Mutating a minibinder against the ascorbate-specific PTS system EIIA component

The target is the ascorbate-specific PTS system EIIA component from Bacillota.

Target sequence: MLLDLLNEETIKICSEAKDWKEAGKIAGQPLIDTDKIEGKYVDAMIESVEKYGPYIVIAPGIALFHGRPEDGVKSMCMSLAVFKEGVIFNVDDKDPVKLVFVLGASDNESHLKVLSEAMILLQDNDVIDRIISSDKVDEIVEIIKNKLMFDKES

Starting binder: NEIKELAYKIYSSLQERFLAALEKMGRIDEEVLSEEARELALEIQDAFWDMMEPELSPEELKELEEELEELFEELKEMLKEAEAEKEARKAAQ

Predicted complex (target, then binder):
Amino acid sequence: MLLDLLNEETIKICSEAKDWKEAGKIAGQPLIDTDKIEGKYVDAMIESVEKYGPYIVIAPGIALFHGRPEDGVKSMCMSLAVFKEGVIFNVDDKDPVKLVFVLGASDNESHLKVLSEAMILLQDNDVIDRIISSDKVDEIVEIIKNKLMFDKES
Amino acid sequence: NEIKELAYKIYSSLQERFLAALEKMGRIDEEVLSEEARELALEIQDAFWDMMEPELSPEELKELEEELEELFEELKEMLKEAEAEKEARKAAQ
Repeated sequence: MLLDLLNEETIKICSEAKDWKEAGKIAGQPLIDTDKIEGKYVDAMIESVEKYGPYIVIAPGIALFHGRPEDGVKSMCMSLAVFKEGVIFNVDDKDPVKLVFVLGASDNESHLKVLSEAMILLQDNDVIDRIISSDKVDEIVEIIKNKLMFDKES
Repeated sequence: NEIKELAYKIYSSLQERFLAALEKMGRIDEEVLSEEARELALEIQDAFWDMMEPELSPEELKELEEELEELFEELKEMLKEAEAEKEARKAAQ
């Protein structure tokens, strides 16, 4: 499931963002452009972080914008933006963030399934470091593919 | 403000545990993982959104935290059983 969502069309390498809000918007733009999410989807999570704190920073260097289907998901999707310079999300022990994911699930069961697969990837520090260090999207796709195929065979 | 800070602190603590449980669920075949375990994980996911509601009293927030702790312990047990079943099936091959 995850390999169908994260591919050369939904992964991008960036140098910098003005701030964490722009980082989320940059990461979500491919999904808006392909009509997978509404523009308000990322905006809703930005608003939530401003109210309740940066819960979207899920691990050192990693942010995941994910919400409820009713926040503006049109179809199951996921994107990744890599920020080489890093972005400050104001979480002291997790900044700077270099990987920004956007996940849109059309229902709660699908959300749970994709998030479960993503955690296999996102909790492997060596894989994360390799993704951050890569200068080519097709290399990132291969890193993700190899990690998920290897763990299935283990 | 104090309520929101408390909710964020509780949410952050429990989120780390929930994401670790999701990693384990992702490694378990759907045939081995019980429907009850999936339903429980969905219930926990929904409860995280409820903690972000600004109208919860401190008492309501504490009750939700205690409920989440119980749900986590129950999910943890179900995942242990699923992992053991997975290993037993693998050994039988």

All structures, and all effects of mutations on binding, are computed rather than measured.

Round 1 combines L42I and M52H in the binder. L42, on helix 2, rests against target N108, E109 and L112, while M52, in a loop, lies against target Y52 and Y55. The pair is predicted to be harmless, and the starting design remains the reference. I42 lets go of L112, H52 keeps both tyrosines, and binder D50 gains a salt bridge to target R68, so losses and gains may cancel.

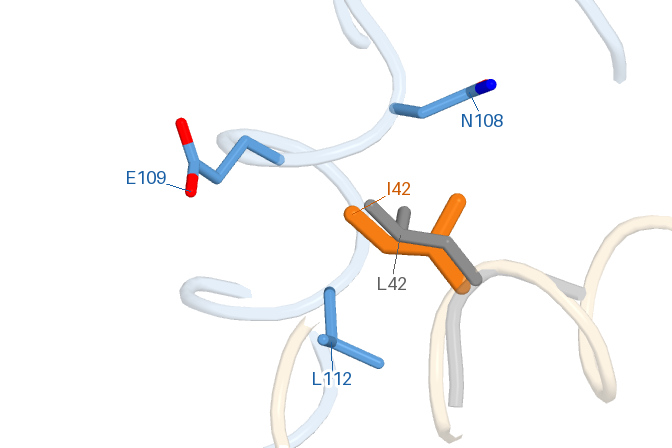
L42I beside target N108, E109 and L112, with the old side chain gray, the new one orange and target residues blue. Dashes in these pictures mark polar contacts in a single prediction; the text counts only contacts that most of the models share.

Round 2 makes Y11R on helix 1, replacing a ring that leans on target Y55. Predicted binding is about the same, and the mutation is set aside. The arginine contacts target Y52 instead, perhaps trading one aromatic neighbor for another at little cost.

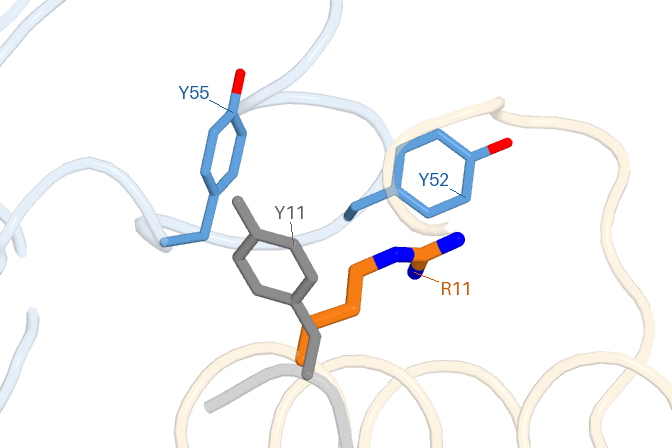
Y11R with target Y52 and Y55.

In round 3, L19V shortens a helix 1 residue touching target I58 and M119, and A41V enlarges a helix 2 residue facing target L112. Together they are predicted to diminish binding severely, and both are dropped. The binder can no longer be placed reliably. A gap at 19 or crowding at 41 could be responsible.

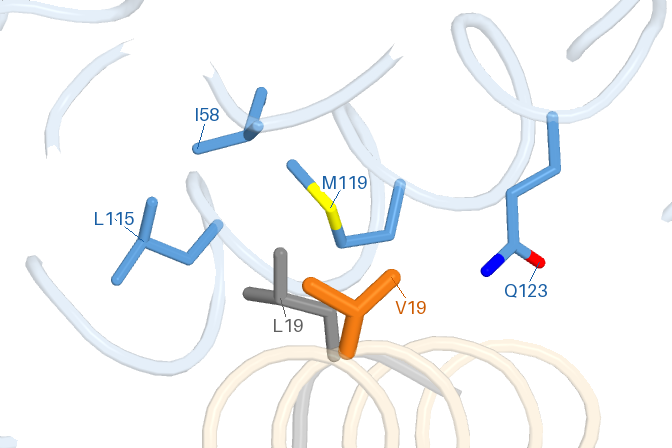
L19V with target I58, L115, M119 and Q123.

Round 4 pairs M52V, at the loop contact with target Y52 and Y55, with K76R on helix 3, where the lysine has no lasting target contact. The combination is predicted to be very harmful and is discarded. No dependable model of the complex emerges, so contacts cannot explain the loss or assign it to either mutation.

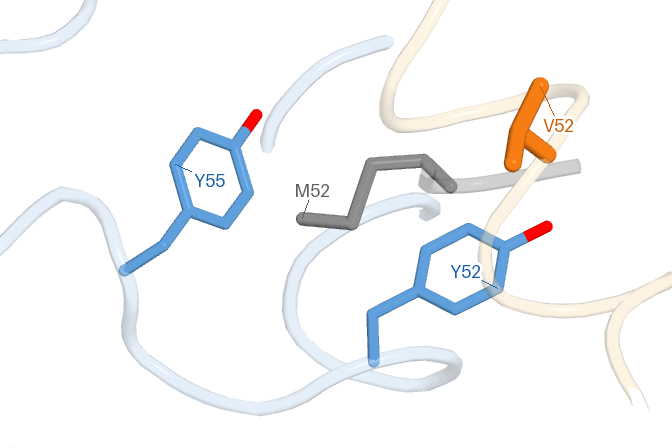
M52V, laid onto the earlier design's pose, with target Y52 and Y55.

Round 5 tries L19F with E53S. The leucine sits against target I58 and M119, and the loop glutamate only grazes target Y52. The pair is predicted to boost binding and becomes the reference. F19 keeps the leucine's partners and adds target L115, binder L22 picks up M119, and S53 remains marginal. The larger ring plausibly fills this hydrophobic patch better, though the serine may contribute too.

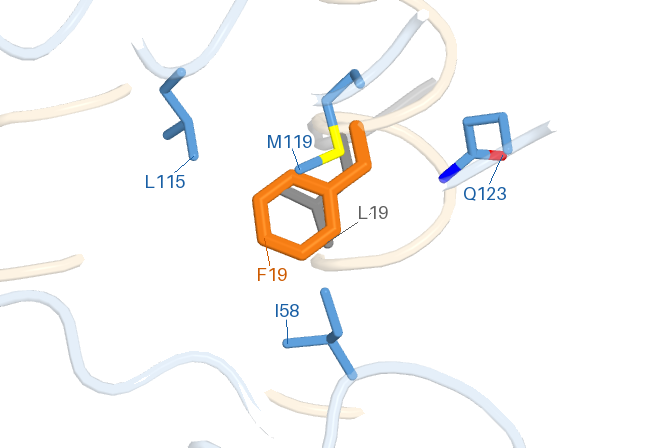
L19F with target I58, L115, M119 and Q123.

Round 6 introduces L22A and E87A. L22, on helix 1, touches target L115, S116 and M119; E87, on helix 3, has no regular target partner. Little change in binding is predicted, and the reference stands. A22 loses M119 but makes a backbone hydrogen bond to S116, and binder F18 reaches L115, which may compensate.

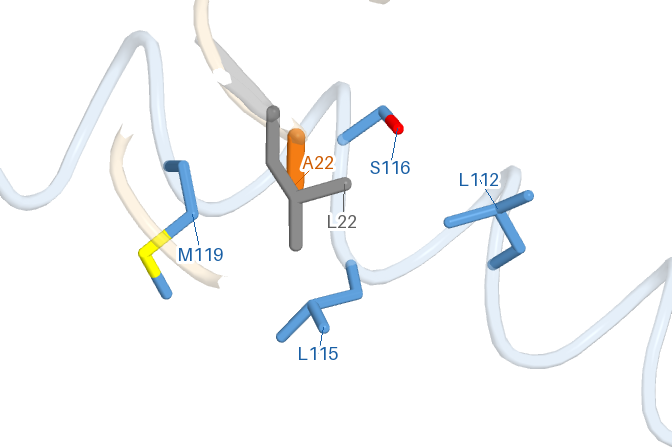
L22A with target L112, L115, S116 and M119.

Round 7 tests A41Y alone, at the methyl group that meets target L112. It is predicted to diminish binding sharply and is not kept. The complex has no trustworthy arrangement. There is probably little room here, which would also fit the result with valine in round 3.

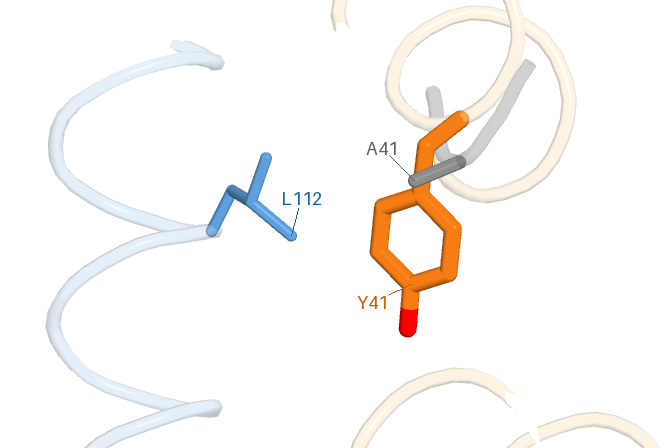
A41Y with target L112.

In round 8, K4P replaces a lysine near the start of helix 1 that lies along target K51 and Y52. The proline is predicted to be helpful and joins the reference. It keeps both contacts, while binder A7 now touches Y52 and binder S53 forms a backbone hydrogen bond to it. Proline is often tolerated in a helix's first turn, and it may steady this end or relieve repulsion from K51.

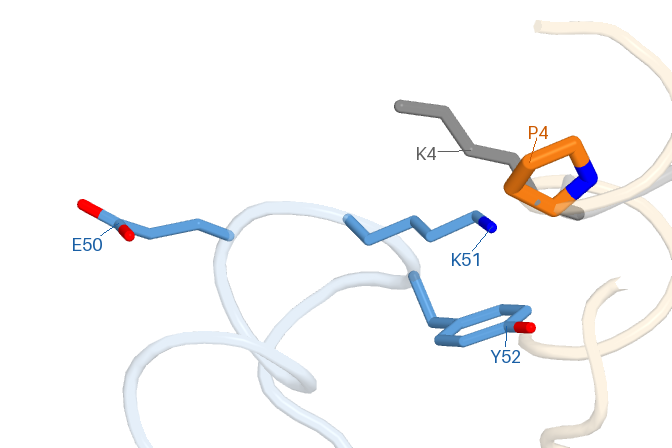
K4P with target E50, K51 and Y52.

Round 9 makes R27F on helix 1. The arginine touches target I120 and forms a salt bridge with target D151, although it also sits near the like charge of target K147. Predicted binding falls steeply, so arginine stays. F27 still touches I120 and D151 but cannot pair with the charge, suggesting that the salt bridge outweighs the nearby repulsion.

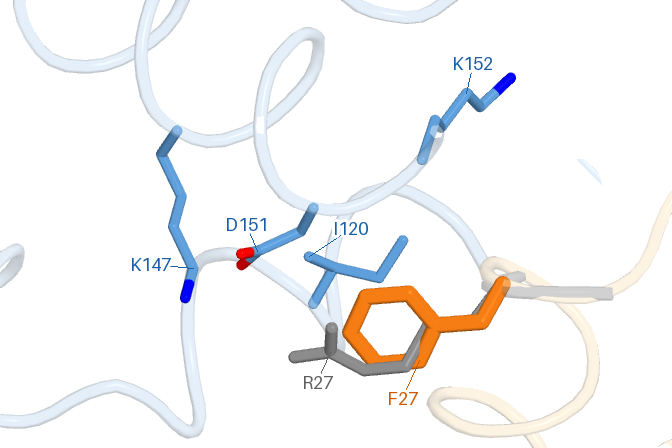
R27F with target I120, K147, D151 and K152.

Round 10 combines W49F and M52V. W49, on helix 2, covers target H66, G67, R68 and H111, and M52 meets target Y52 and Y55. The pair is predicted to be harmless, but is not carried forward. F49 gives up H66 and a backbone hydrogen bond to R68, V52 holds both tyrosines, and binder D46 gains a salt bridge to R68. A smaller aromatic ring seems sufficient in this setting.

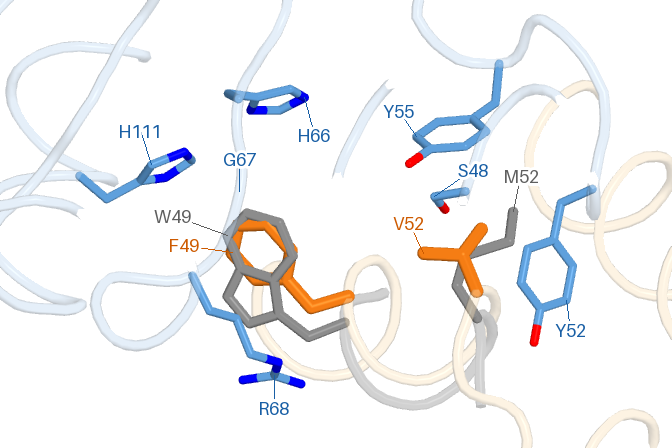
W49F and M52V with target Y52, Y55, H66, G67, R68 and H111.

Round 11 returns to the binder tyrosine resting on target Y55, with Y11I. This is predicted to be harmful, and the tyrosine is retained. I11 hardly reaches Y55, and binder W49 loses target H111. The position appears to need reach, which tyrosine and arginine have and isoleucine lacks.

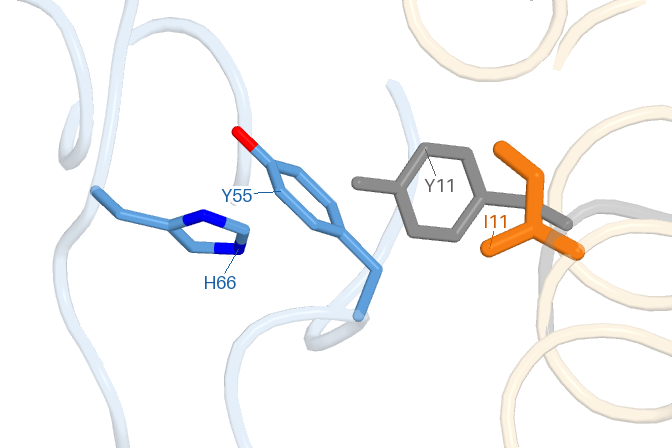
Y11I with target Y55 and H66.

In round 12, E23A trims a helix 1 glutamate lying across target M119, I120 and Q123. The predicted effect is neutral, leaving the reference unchanged. Alanine keeps only M119, so the other contacts probably add little.

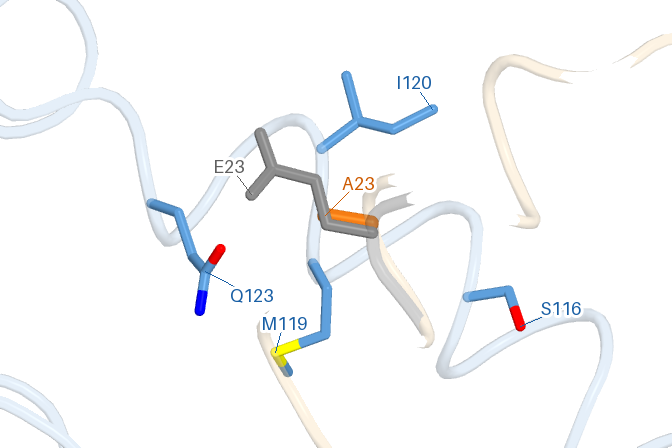
E23A with target S116, M119, I120 and Q123.

Round 13 brings A7E and S53Y, changing an alanine that touches target Y52 and a serine that makes a backbone hydrogen bond to it. They are predicted to diminish binding, and neither is kept. E7 only brushes Y52, the new tyrosine contacts target R68 instead, and binder Y8 loses Y52 as well. A looser hold on Y52 is the likely cause, through either mutation or both.

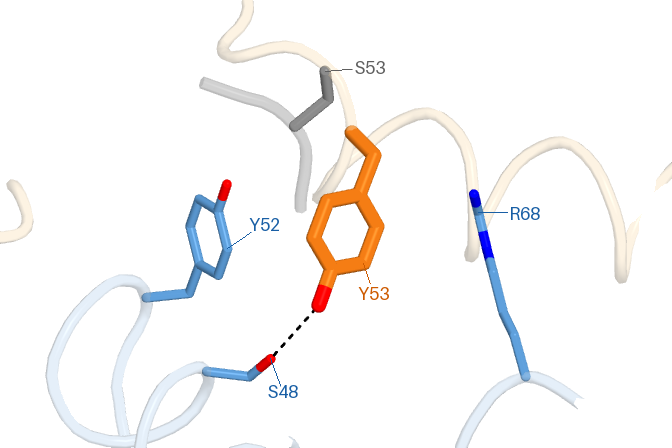
S53Y with target S48, Y52 and R68.

Round 14 makes S53N by itself, at the same backbone link to target Y52. Asparagine is predicted to be harmful, so serine stays. The hydrogen bond survives, but binder A7 loses Y52 and binder W49 loses target H111. A larger residue in this loop may shift how the binder sits.

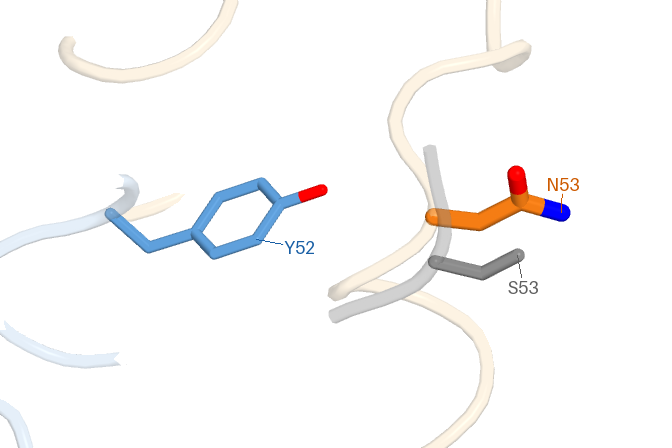
S53N with target Y52.

Round 15 couples F19L with W49A. F19 contacts target I58 and M119 in the reference, and W49 spans target H66, G67, R68 and H111. A large drop in binding is predicted, and both are rejected. L19 keeps I58 and M119, whereas A49 retains only the backbone hydrogen bond to R68; binder L22 also loses target S116. The missing indole is the obvious suspect, but undoing F19 may share the cost.

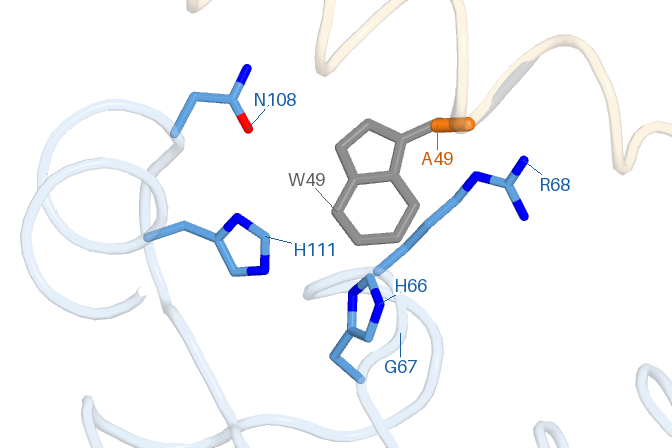
W49A with target H66, G67, R68, N108 and H111.

Round 16 joins G26A to M52V. G26, on helix 1, scarcely reaches target S116 and I120, while M52 lies on target Y52 and Y55. The pair is predicted to boost binding and becomes the reference. A26 settles against S116 and I120, V52 keeps the tyrosines, and binder W49 adds target P69 and N108. Alanine may fill a small gap and stabilize the helix, though it is never tested alone.

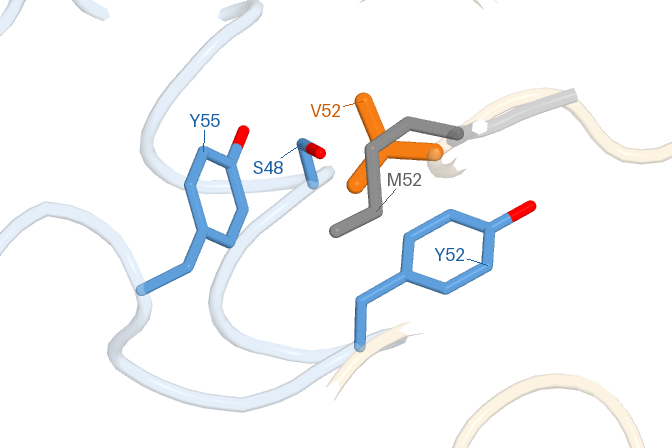
M52V with target S48, Y52 and Y55.

The best design carries K4P, L19F, G26A, M52V and E53S. It is predicted to bind far better than the starting binder, with a confidently modelled interface.

Final binder: NEIPELAYKIYSSLQERFFAALEKMARIDEEVLSEEARELALEIQDAFWDMVSPELSPEELKELEEELEELFEELKEMLKEAEAEKEARKAAQ

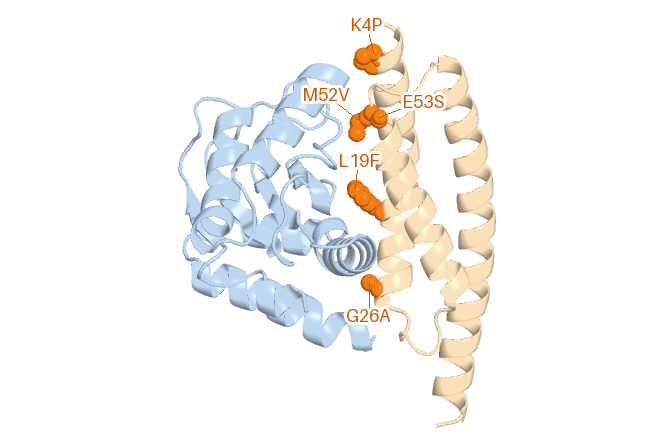
The final complex, with the target pale blue, the binder pale orange and side chains that differ from the start as orange spheres.

The predictions favor a binder that covers this target's hydrophobic surface with closely fitted side chains. Against target I58, L112, L115, M119 and I120, that means phenylalanine at binder position 19 and alanines at 26 and 41, while 22 and 23 tolerate trimming. Around target Y52 and Y55, the favored binder has proline at 4, alanine at 7, a long side chain at 11, valine or methionine at 52 and serine at 53. Position 49 appears to need an aromatic ring against target G67, R68 and H111. Several of these preferences rest on paired mutations.

Among polar contacts, the predictions favor keeping binder R27 opposite target D151. Binder Q15, E30, Q45, D46 and D50 supply further hydrogen bonds and salt bridges but, like the ring of binder Y8, go untested. The changes to avoid are bulk at 41, a short branched residue at 11, enlarging the serine at 53, and removing either the ring at 49 or the positive charge at 27.